# Reading a nanobody interface with EngB

The target is the probable GTP-binding protein EngB from an Acholeplasmataceae bacterium. Its site combines strand residues, helical surfaces and several loops, including the C-terminal tail.

Target sequence: METKFLKSVFNMKQLDPKTLPEILLVGRSNVGKSSFINALLNRKNIARTSSTPGKTISLNYFQVSDGYFLVDAPGYGYAKRSKAMQDDFLNLMNSYLSLPNRIDLVLLLIDFRVGPTEDDLVMLNYLLERKLNFQIILTKADKVKMSERVKKLRMIEEKTYGIPHIITSAETKMGYNKVNELIKELITGGQNEK

Starting nanobody: QVQLQESGGGLVQAGGSLRLSCAASEHLDDFASLGWFRQAPGKEREFVAAIGVGDDKTYYADSVKGRFTISRDNAKRTQYLQMSSLKPEDTAVYYCAARRFFSSSLEPSRFHYWGQGTQVTVSS

This is the structural model for those sequences.
């Protein structure tokens, strides 16, 4: 799997024409998004996938082989943002998520150990209102004891309206085959051949 | 290699009933949603009914509410559309559909797997 960083996008005028399916990653700043990306792409040091506090707010575009664009959004809920940076974040995200026919799939990462935060629920409700395709990913499953999983899953299911999820761990690679299968189906159109 | 196969279509008189079936080549819990669409000659494919796999919540087009019921049987890998009080306006090719990703949209473009269709003809 070959991955190439394409560019950082700070506003919608900087978007290139859509030539491949676009998959957007969203999640809270500490959800393990960088580890998820590295495990998904079988790569290390995709440092540009997480905007640092010293950088402006941007969408980071990666091309994954000739198959799709992976778009890494800044983590929401980062407490050390200035008011101006928070406004930039909201403007960028609202503008991008409002584009018609741009985003083919959103991967909403939620920390399995913590469960859905208020910020996660705000994002989830926004995805529902915009009628975007999305898949909930529960990250860091290796941090949850087997004896606690059933109870945590019930709580998560209640808060997320029973919407299906995939349980993953970057440490053990749990769930990544399922995520890759979904992406492959998106690339091929998922059409019934007869 | 998902395959969906409809059956149960045919000719029925107005006021009558039919049950459409759609067998899937894989377990229904592998999908996010299942649905039925229809297309009359010269018209675009339109939404009829859907069921969410995770919550079993059902959705219906206004034109069929109260008359049609969508359901599923996981053991048989089959979804059903029970149609009653049929009208000539219900005449169409009916397609079953499925998708892997959740969306609150019920447009045909949000469904990725389709059957080949089964004809339903309602005579007066």
């Amino acid at each position: 799997m070959e991955t190439k960083f394409l560019k950082s996008v700070f506003n919608m005028k900087q978007l290139d024409p859509k030539t491949l399916p676009e998959i957007l990653l969203v999640g809270r700043s500490n959800v393990g998004k960088s580890s998820f990306i590295n495990a998904l792409l079988n790569r290390k040091n995709i440092a540009r996938t997480s905007s640092t506090p010293g950088k402006t707010i941007s969408l980071n575009y990666f091309q994954v082989s000739d198959g799709y664009f992976l778009v890494d959004a800044p983590g929401y809920g980062y407490a050390k943002r200035s008011k101006a940076m928070q406004d930039d974040f909201l403007n960028l995200m609202n503008s991008y998520l409002s584009l018609p026919n741009r985003i083919d799939l959103v991967l909403l990462l939620i920390d399995f150990r913590v469960g859905p935060t208020e910020d996660d629920l705000v994002m989830l409700n926004y995805l529902l209102e915009r009628k975007l395709n999305f898949q909930i990913i529960l990250t860091k499953a290796d941090k949850v004891k087997m004896s606690e999983r059933v109870k945590k899953l019930r709580m998560i299911e209640e808060k997320t309206y029973g919407i299906p999820h995939i349980i993953t761990s970057a440490e053990t690679k749990m769930g990544y085959n399922k995520v890759n299968e979904l992406i492959k189906e998106l690339i091929t159109g998922g059409q019934n051949e007869k | 290699q998902v395959q969906l196969q409809e059956s149960g279509g045919g000719l029925v008189q107005a006021g009558g009933s039919l049950r459409l079936s759609c067998a899937a080549s894989e377990h229904l819990d592998d999908f996010a949603s299942l649905g039925w669409f229809r297309q009359a000659p010269g018209k675009e494919r339109e939404f009829v009914a859907a069921i969410g796999v995770g919550d079993d919540k059902t959705y219906y087009a206004d034109s069929v509410k109260g008359r049609f019921t969508i359901s599923r049987d996981n053991a048989k890998r089959t979804q059903y559309l029970q149609m009653s009080s049929l009208k000539p306006e219900d005449t169409a090719v009916y397609y079953c559909a499925a998708r892997r990703f959740f969306s609150s949209s019920l447009e045909p473009s949000r469904f990725h797997y389709w059957g080949q269709g089964t004809q339903v003809t309602v005579s007066s």

Every verdict on binding comes from a prediction, and the structures too are computed, not measured. Residues are numbered sequentially along each chain, without an antibody scheme. Each trial edits the nanobody's parent sequence, meaning the best design so far.

## CDR2 and the middle of CDR3

What happens with D55F+S104V? Predicted binding is weaker. In the parent sequence, D55 in CDR2 grazes target Y161 and G162, while S104 in CDR3 hydrogen-bonds to the target's L128 backbone. Valine has no hydroxyl for such a bond, but the variant has no reliable pose, and neither edit can be blamed alone.

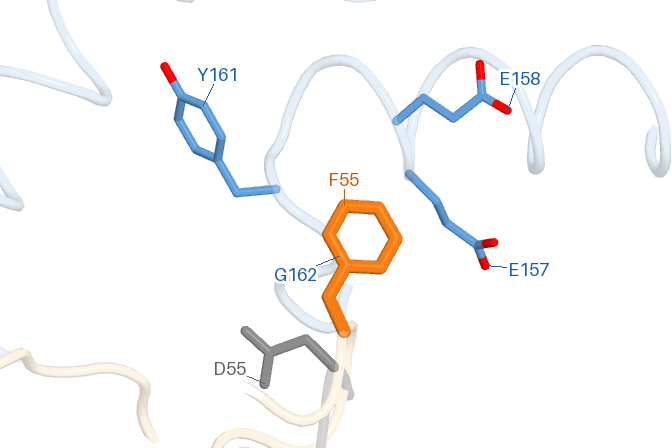
D55F near target E157, E158, Y161 and G162, with the old side chain gray, the new one orange and target residues blue. Here and below, any dashes link polar atoms that lie close in one sampled model; the text follows the consensus of the predictions, so the two can differ.

How does F101V, in CDR3, fare? Predicted binding is much stronger, and the edit joins the parent sequence. F101 rests against target L105, L182 and L186. Valine keeps the first two partners and exchanges L186 for N133, suggesting that a compact hydrophobic group fits this leucine-rich patch better than a ring.

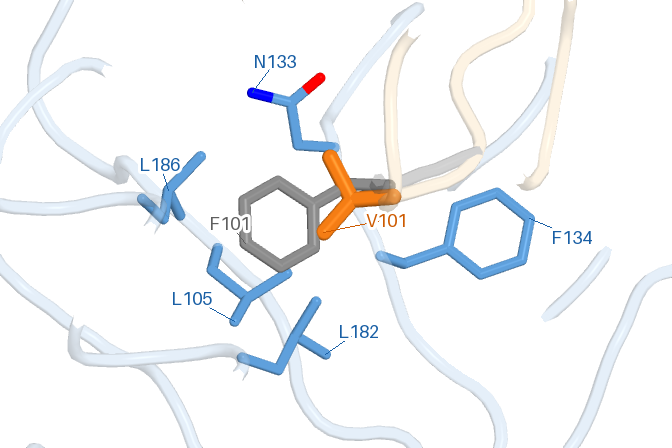
F101V among target L105, N133, F134, L182 and L186.

What does G54N do in CDR2? It is predicted to impair binding. Glycine scarcely reaches target G162, whereas asparagine hydrogen-bonds to that residue's backbone and leans on target P164. These added contacts do not explain the loss; perhaps the loop benefits from glycine's flexibility.

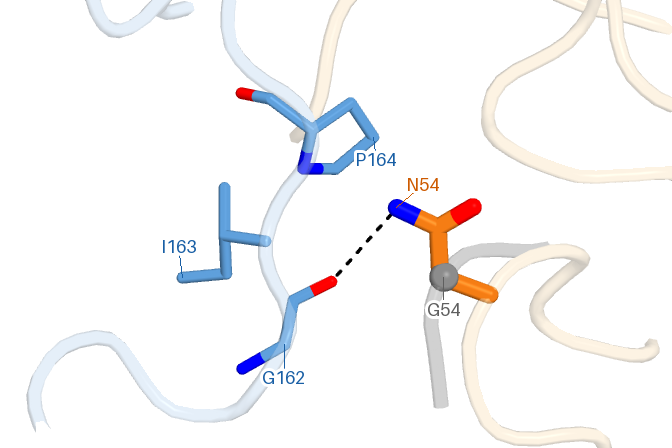
G54N beside target G162, I163 and P164.

## The polar side chains of CDR3

What follows from R100D? The variant is expected to be a much weaker binder. R100 lies against target L182 and E185, forming a salt bridge with the latter. Aspartate would plausibly repel that glutamate, although the variant cannot be placed with confidence.

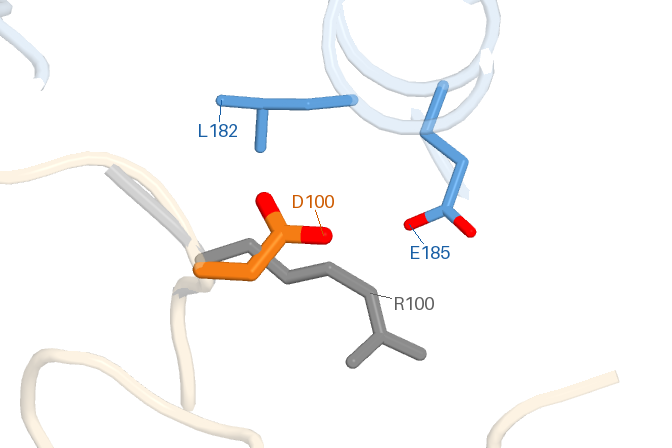
R100D, laid onto the earlier design's pose, with target L182 and E185.

And S104Q+Y113F? Predicted binding is far weaker. Q104 touches target L128 and K131 but loses serine's hydrogen bond to the L128 backbone. F113 sits against target E185 and G190, without tyrosine's hydrogen bond to E185. Elsewhere, binder R110 loses its bond to the target's K131 backbone, while binder S103 gains one to target N133. The lost bonds may matter, but the edits' effects cannot be separated.

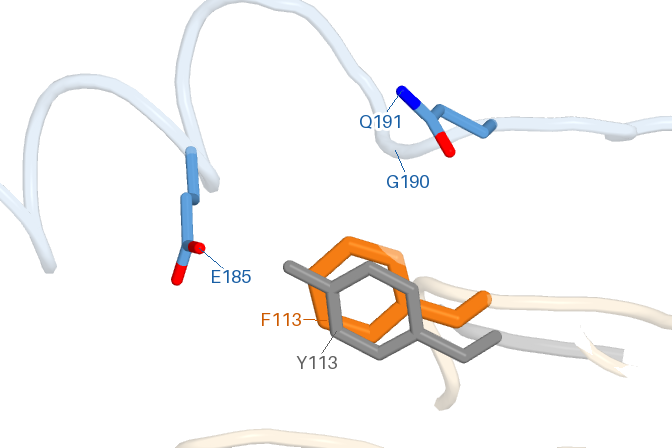
Y113F with target E185, G190 and Q191.

Where does S103M lead? It is predicted to impair binding severely. Serine hydrogen-bonds to the target's K131 backbone and nestles against N133. Methionine is longer and cannot donate that bond, a possible cause that remains uncertain without a dependable pose.

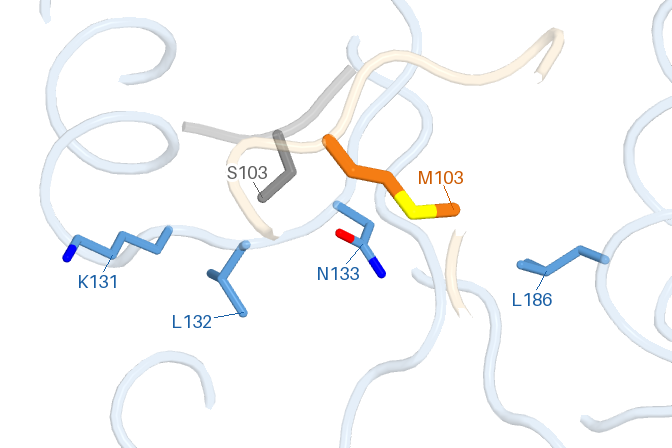
S103M near target K131, L132, N133 and L186.

What about R100Y+H112G? This is expected to be a far weaker binder. The pair removes the charge facing target E185 and the histidine that, in this parent sequence, touches target L186. No trustworthy pose emerges, and either edit could be responsible.

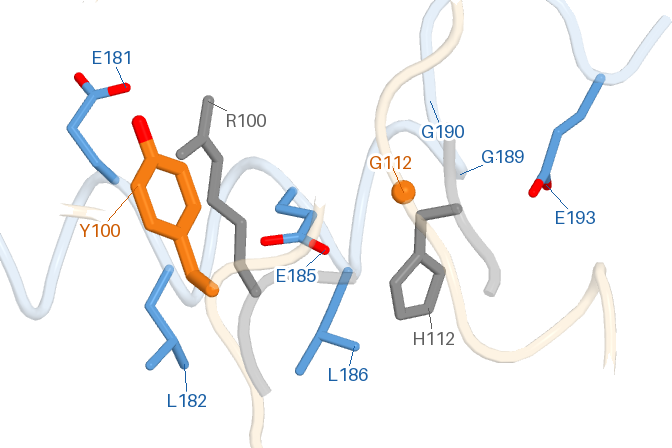
R100Y+H112G with nearby target residues, including L182, E185, L186 and G190.

## Around target F134 and the Y161 loop

How does D55N compare with the parent sequence? Predicted binding is stronger, so N55 is carried forward alongside V101. Where aspartate only brushes the target, asparagine hydrogen-bonds to the Y161 backbone and rests on G162. Its amide can donate a hydrogen bond to a backbone carbonyl, which a charged aspartate side chain cannot, and this probably explains the gain.

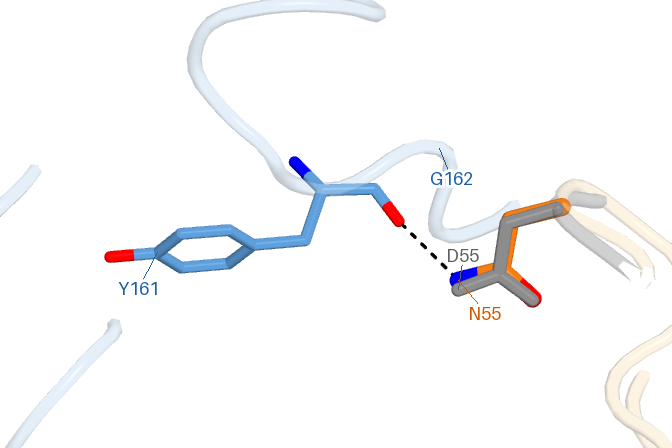
D55N beside target Y161 and G162.

What does F102G bring? Predicted binding becomes much weaker. F102 fits against target L128, F134 and I163 and makes a main-chain hydrogen bond with the F134 backbone. Glycine keeps only the bond; the pose shifts, and binder Y113 leaves target G190. Lost packing and a looser backbone may both contribute.

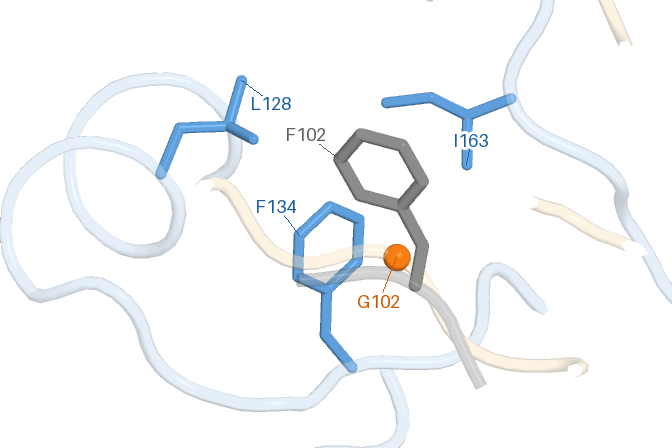
F102G with target L128, F134 and I163.

And F102L, at the same position? It too is predicted to impair binding greatly. No reliable pose shows what becomes of the ring's contacts, but hydrophobic character alone appears insufficient here.

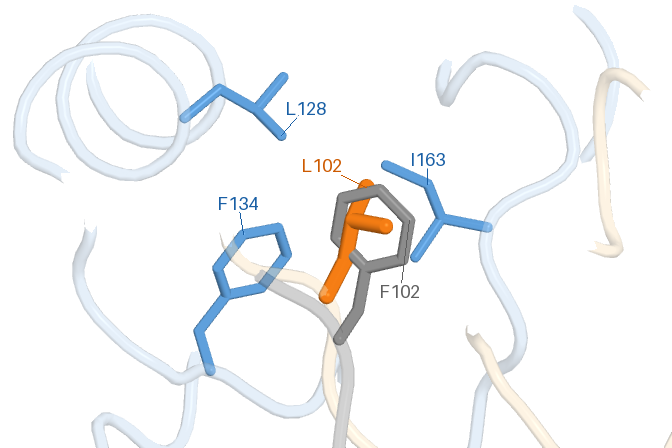
F102L with target L128, F134 and I163.

What comes of F102S+H112R? The pair is predicted to improve binding, and both edits enter the parent sequence. S102 keeps the backbone bond and contact with target F134, giving up L128 and I163. At binder position 112, a main-chain bond with target Q191 gives way to a hydrogen bond to the L186 backbone and contact with G189. Binder Y113 loses touch with target G190.

Arginine's long reach may suit the end of the target helix, but neither edit is tested alone, so neither earns the credit. In this combination, at least, position 102 does without a ring.

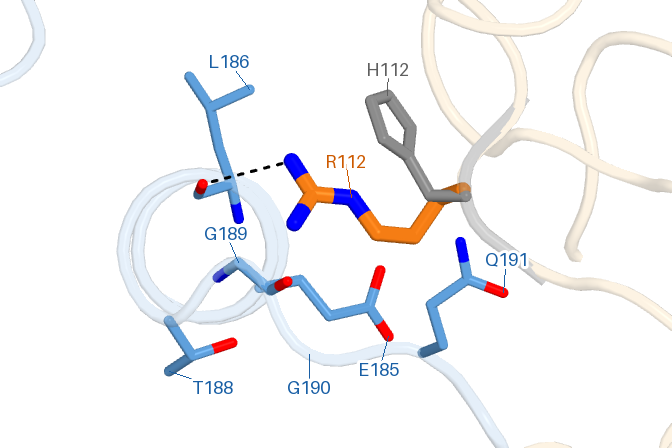
H112R among target E185, L186, T188, G189, G190 and Q191.

How about A32P+G54Q, in CDR1 and CDR2? The variant is expected to be a weaker binder. Both new residues settle against target P164, which their predecessors hardly reach. Binder Y113 regains target G190, while binder N55 loses its packing against target G162. Replacing glycine may again disturb CDR2, though the proline could also be the cause.

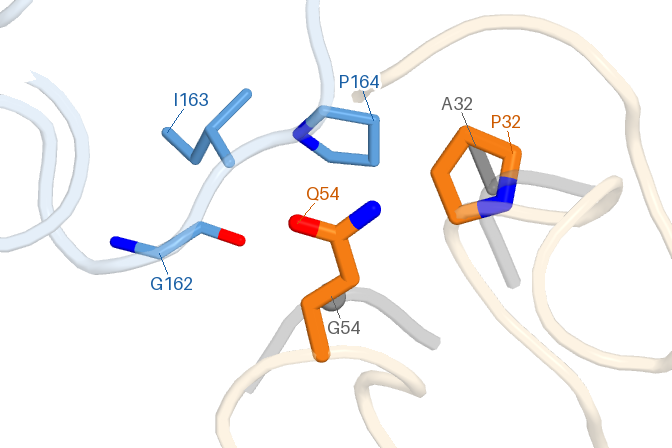
A32P+G54Q near target G162, I163 and P164.

## The leucine patch and the surrounding contacts

What is the effect of V101G? Predicted binding is far weaker. Valine's packing against target L105, N133 and L182 dwindles to glancing contact with N133, F134 and L182, and binder R100 also loses target L182. A new bond from binder S103 to the target's L132 backbone apparently cannot make up for the uncovered patch.

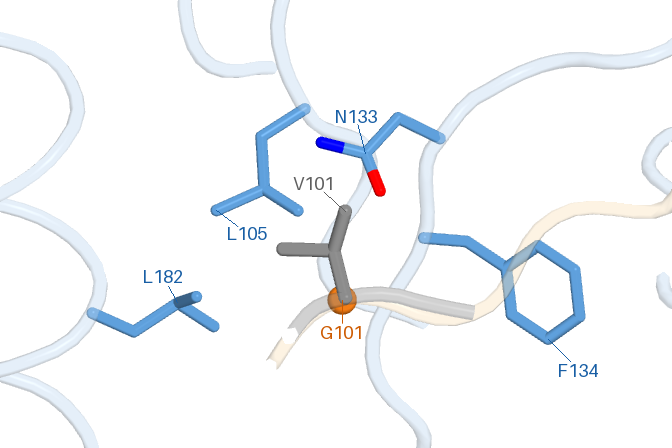
V101G among target L105, N133, F134 and L182.

What does R100K do? Predicted binding is about the same, and the parent sequence keeps arginine. Lysine gives up target L182 but preserves the contact and salt bridge with E185, suggesting that positive charge is the main requirement.

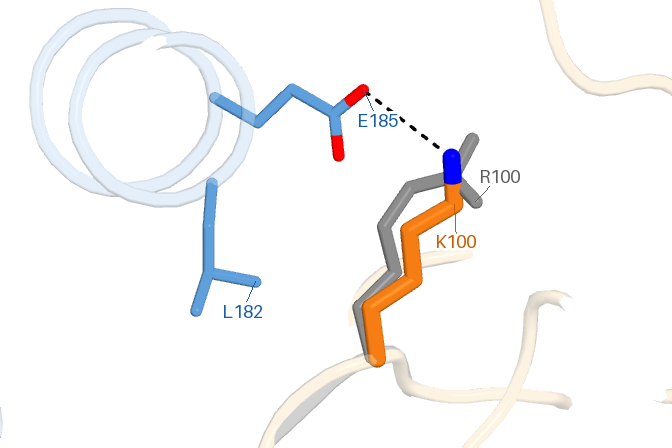
R100K with target L182 and E185.

What happens when N55D restores the starting residue? The edit is predicted to impair binding. The hydrogen bond to the target's Y161 backbone disappears, and contact with G162 becomes faint. The preference for asparagine thus holds in two sequence backgrounds.

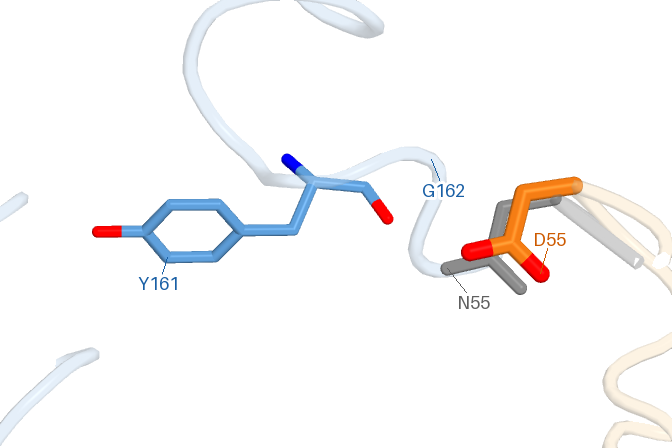
N55D beside target Y161 and G162.

How does V101I+S105R fare? It is expected to be a much weaker binder. Isoleucine keeps valine's partners and adds target L186, while R105 touches target K131 as serine does. Binder S103 and S104 gain contacts with target N133 and K131, respectively. However, binder R100 loses target L182, binder S104 its packing against target L128, and binder R110 its bond to the target's K131 backbone. Extra bulk at either position may rearrange the loop.

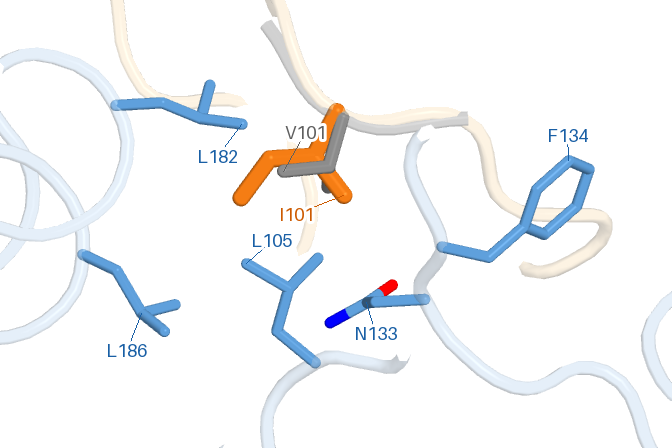
V101I among target L105, N133, F134, L182 and L186.

## The interface as a whole

The best design carries D55N+F101V+F102S+H112R. Its modelled interface is confident, and its predicted binding is much stronger than the starting nanobody's.

Final sequence: QVQLQESGGGLVQAGGSLRLSCAASEHLDDFASLGWFRQAPGKEREFVAAIGVGNDKTYYADSVKGRFTISRDNAKRTQYLQMSSLKPEDTAVYYCAARRVSSSSLEPSRFRYWGQGTQVTVSS

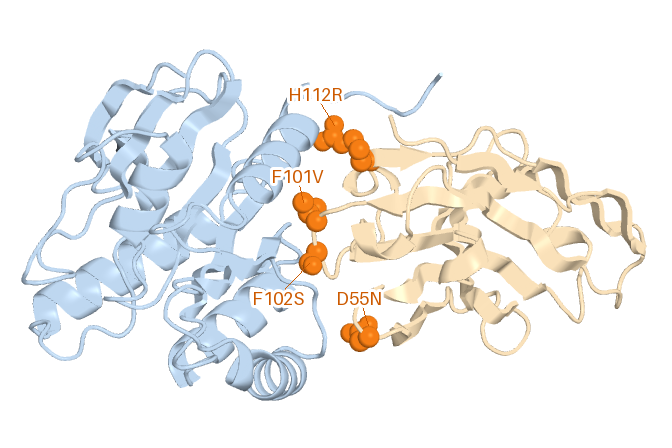
The final complex, with the target pale blue, the binder pale orange and side chains that differ from the start as orange spheres.

What, then, does EngB want from a binder? The predictions favor an interface carried by CDR3: a positive side chain at 100 facing target E185, and compact, hydrophobic valine at 101 against target L105 and L182. They favor binder S102 and R112 as a pair, bonded to the backbones of target F134 and L186. They also support keeping the hydrogen-bonding side chains of binder S103, S104 and Y113, although only S103 is tested alone. In CDR2, they prefer glycine at 54 and a neutral amide at 55, facing the target's Y161 backbone.

The predictions argue against a negative charge at binder position 100 or 55, glycine or phenylalanine at 101, glycine or leucine as lone edits at 102, and methionine at 103. As position 54 shows, extra contacts do not guarantee stronger predicted binding.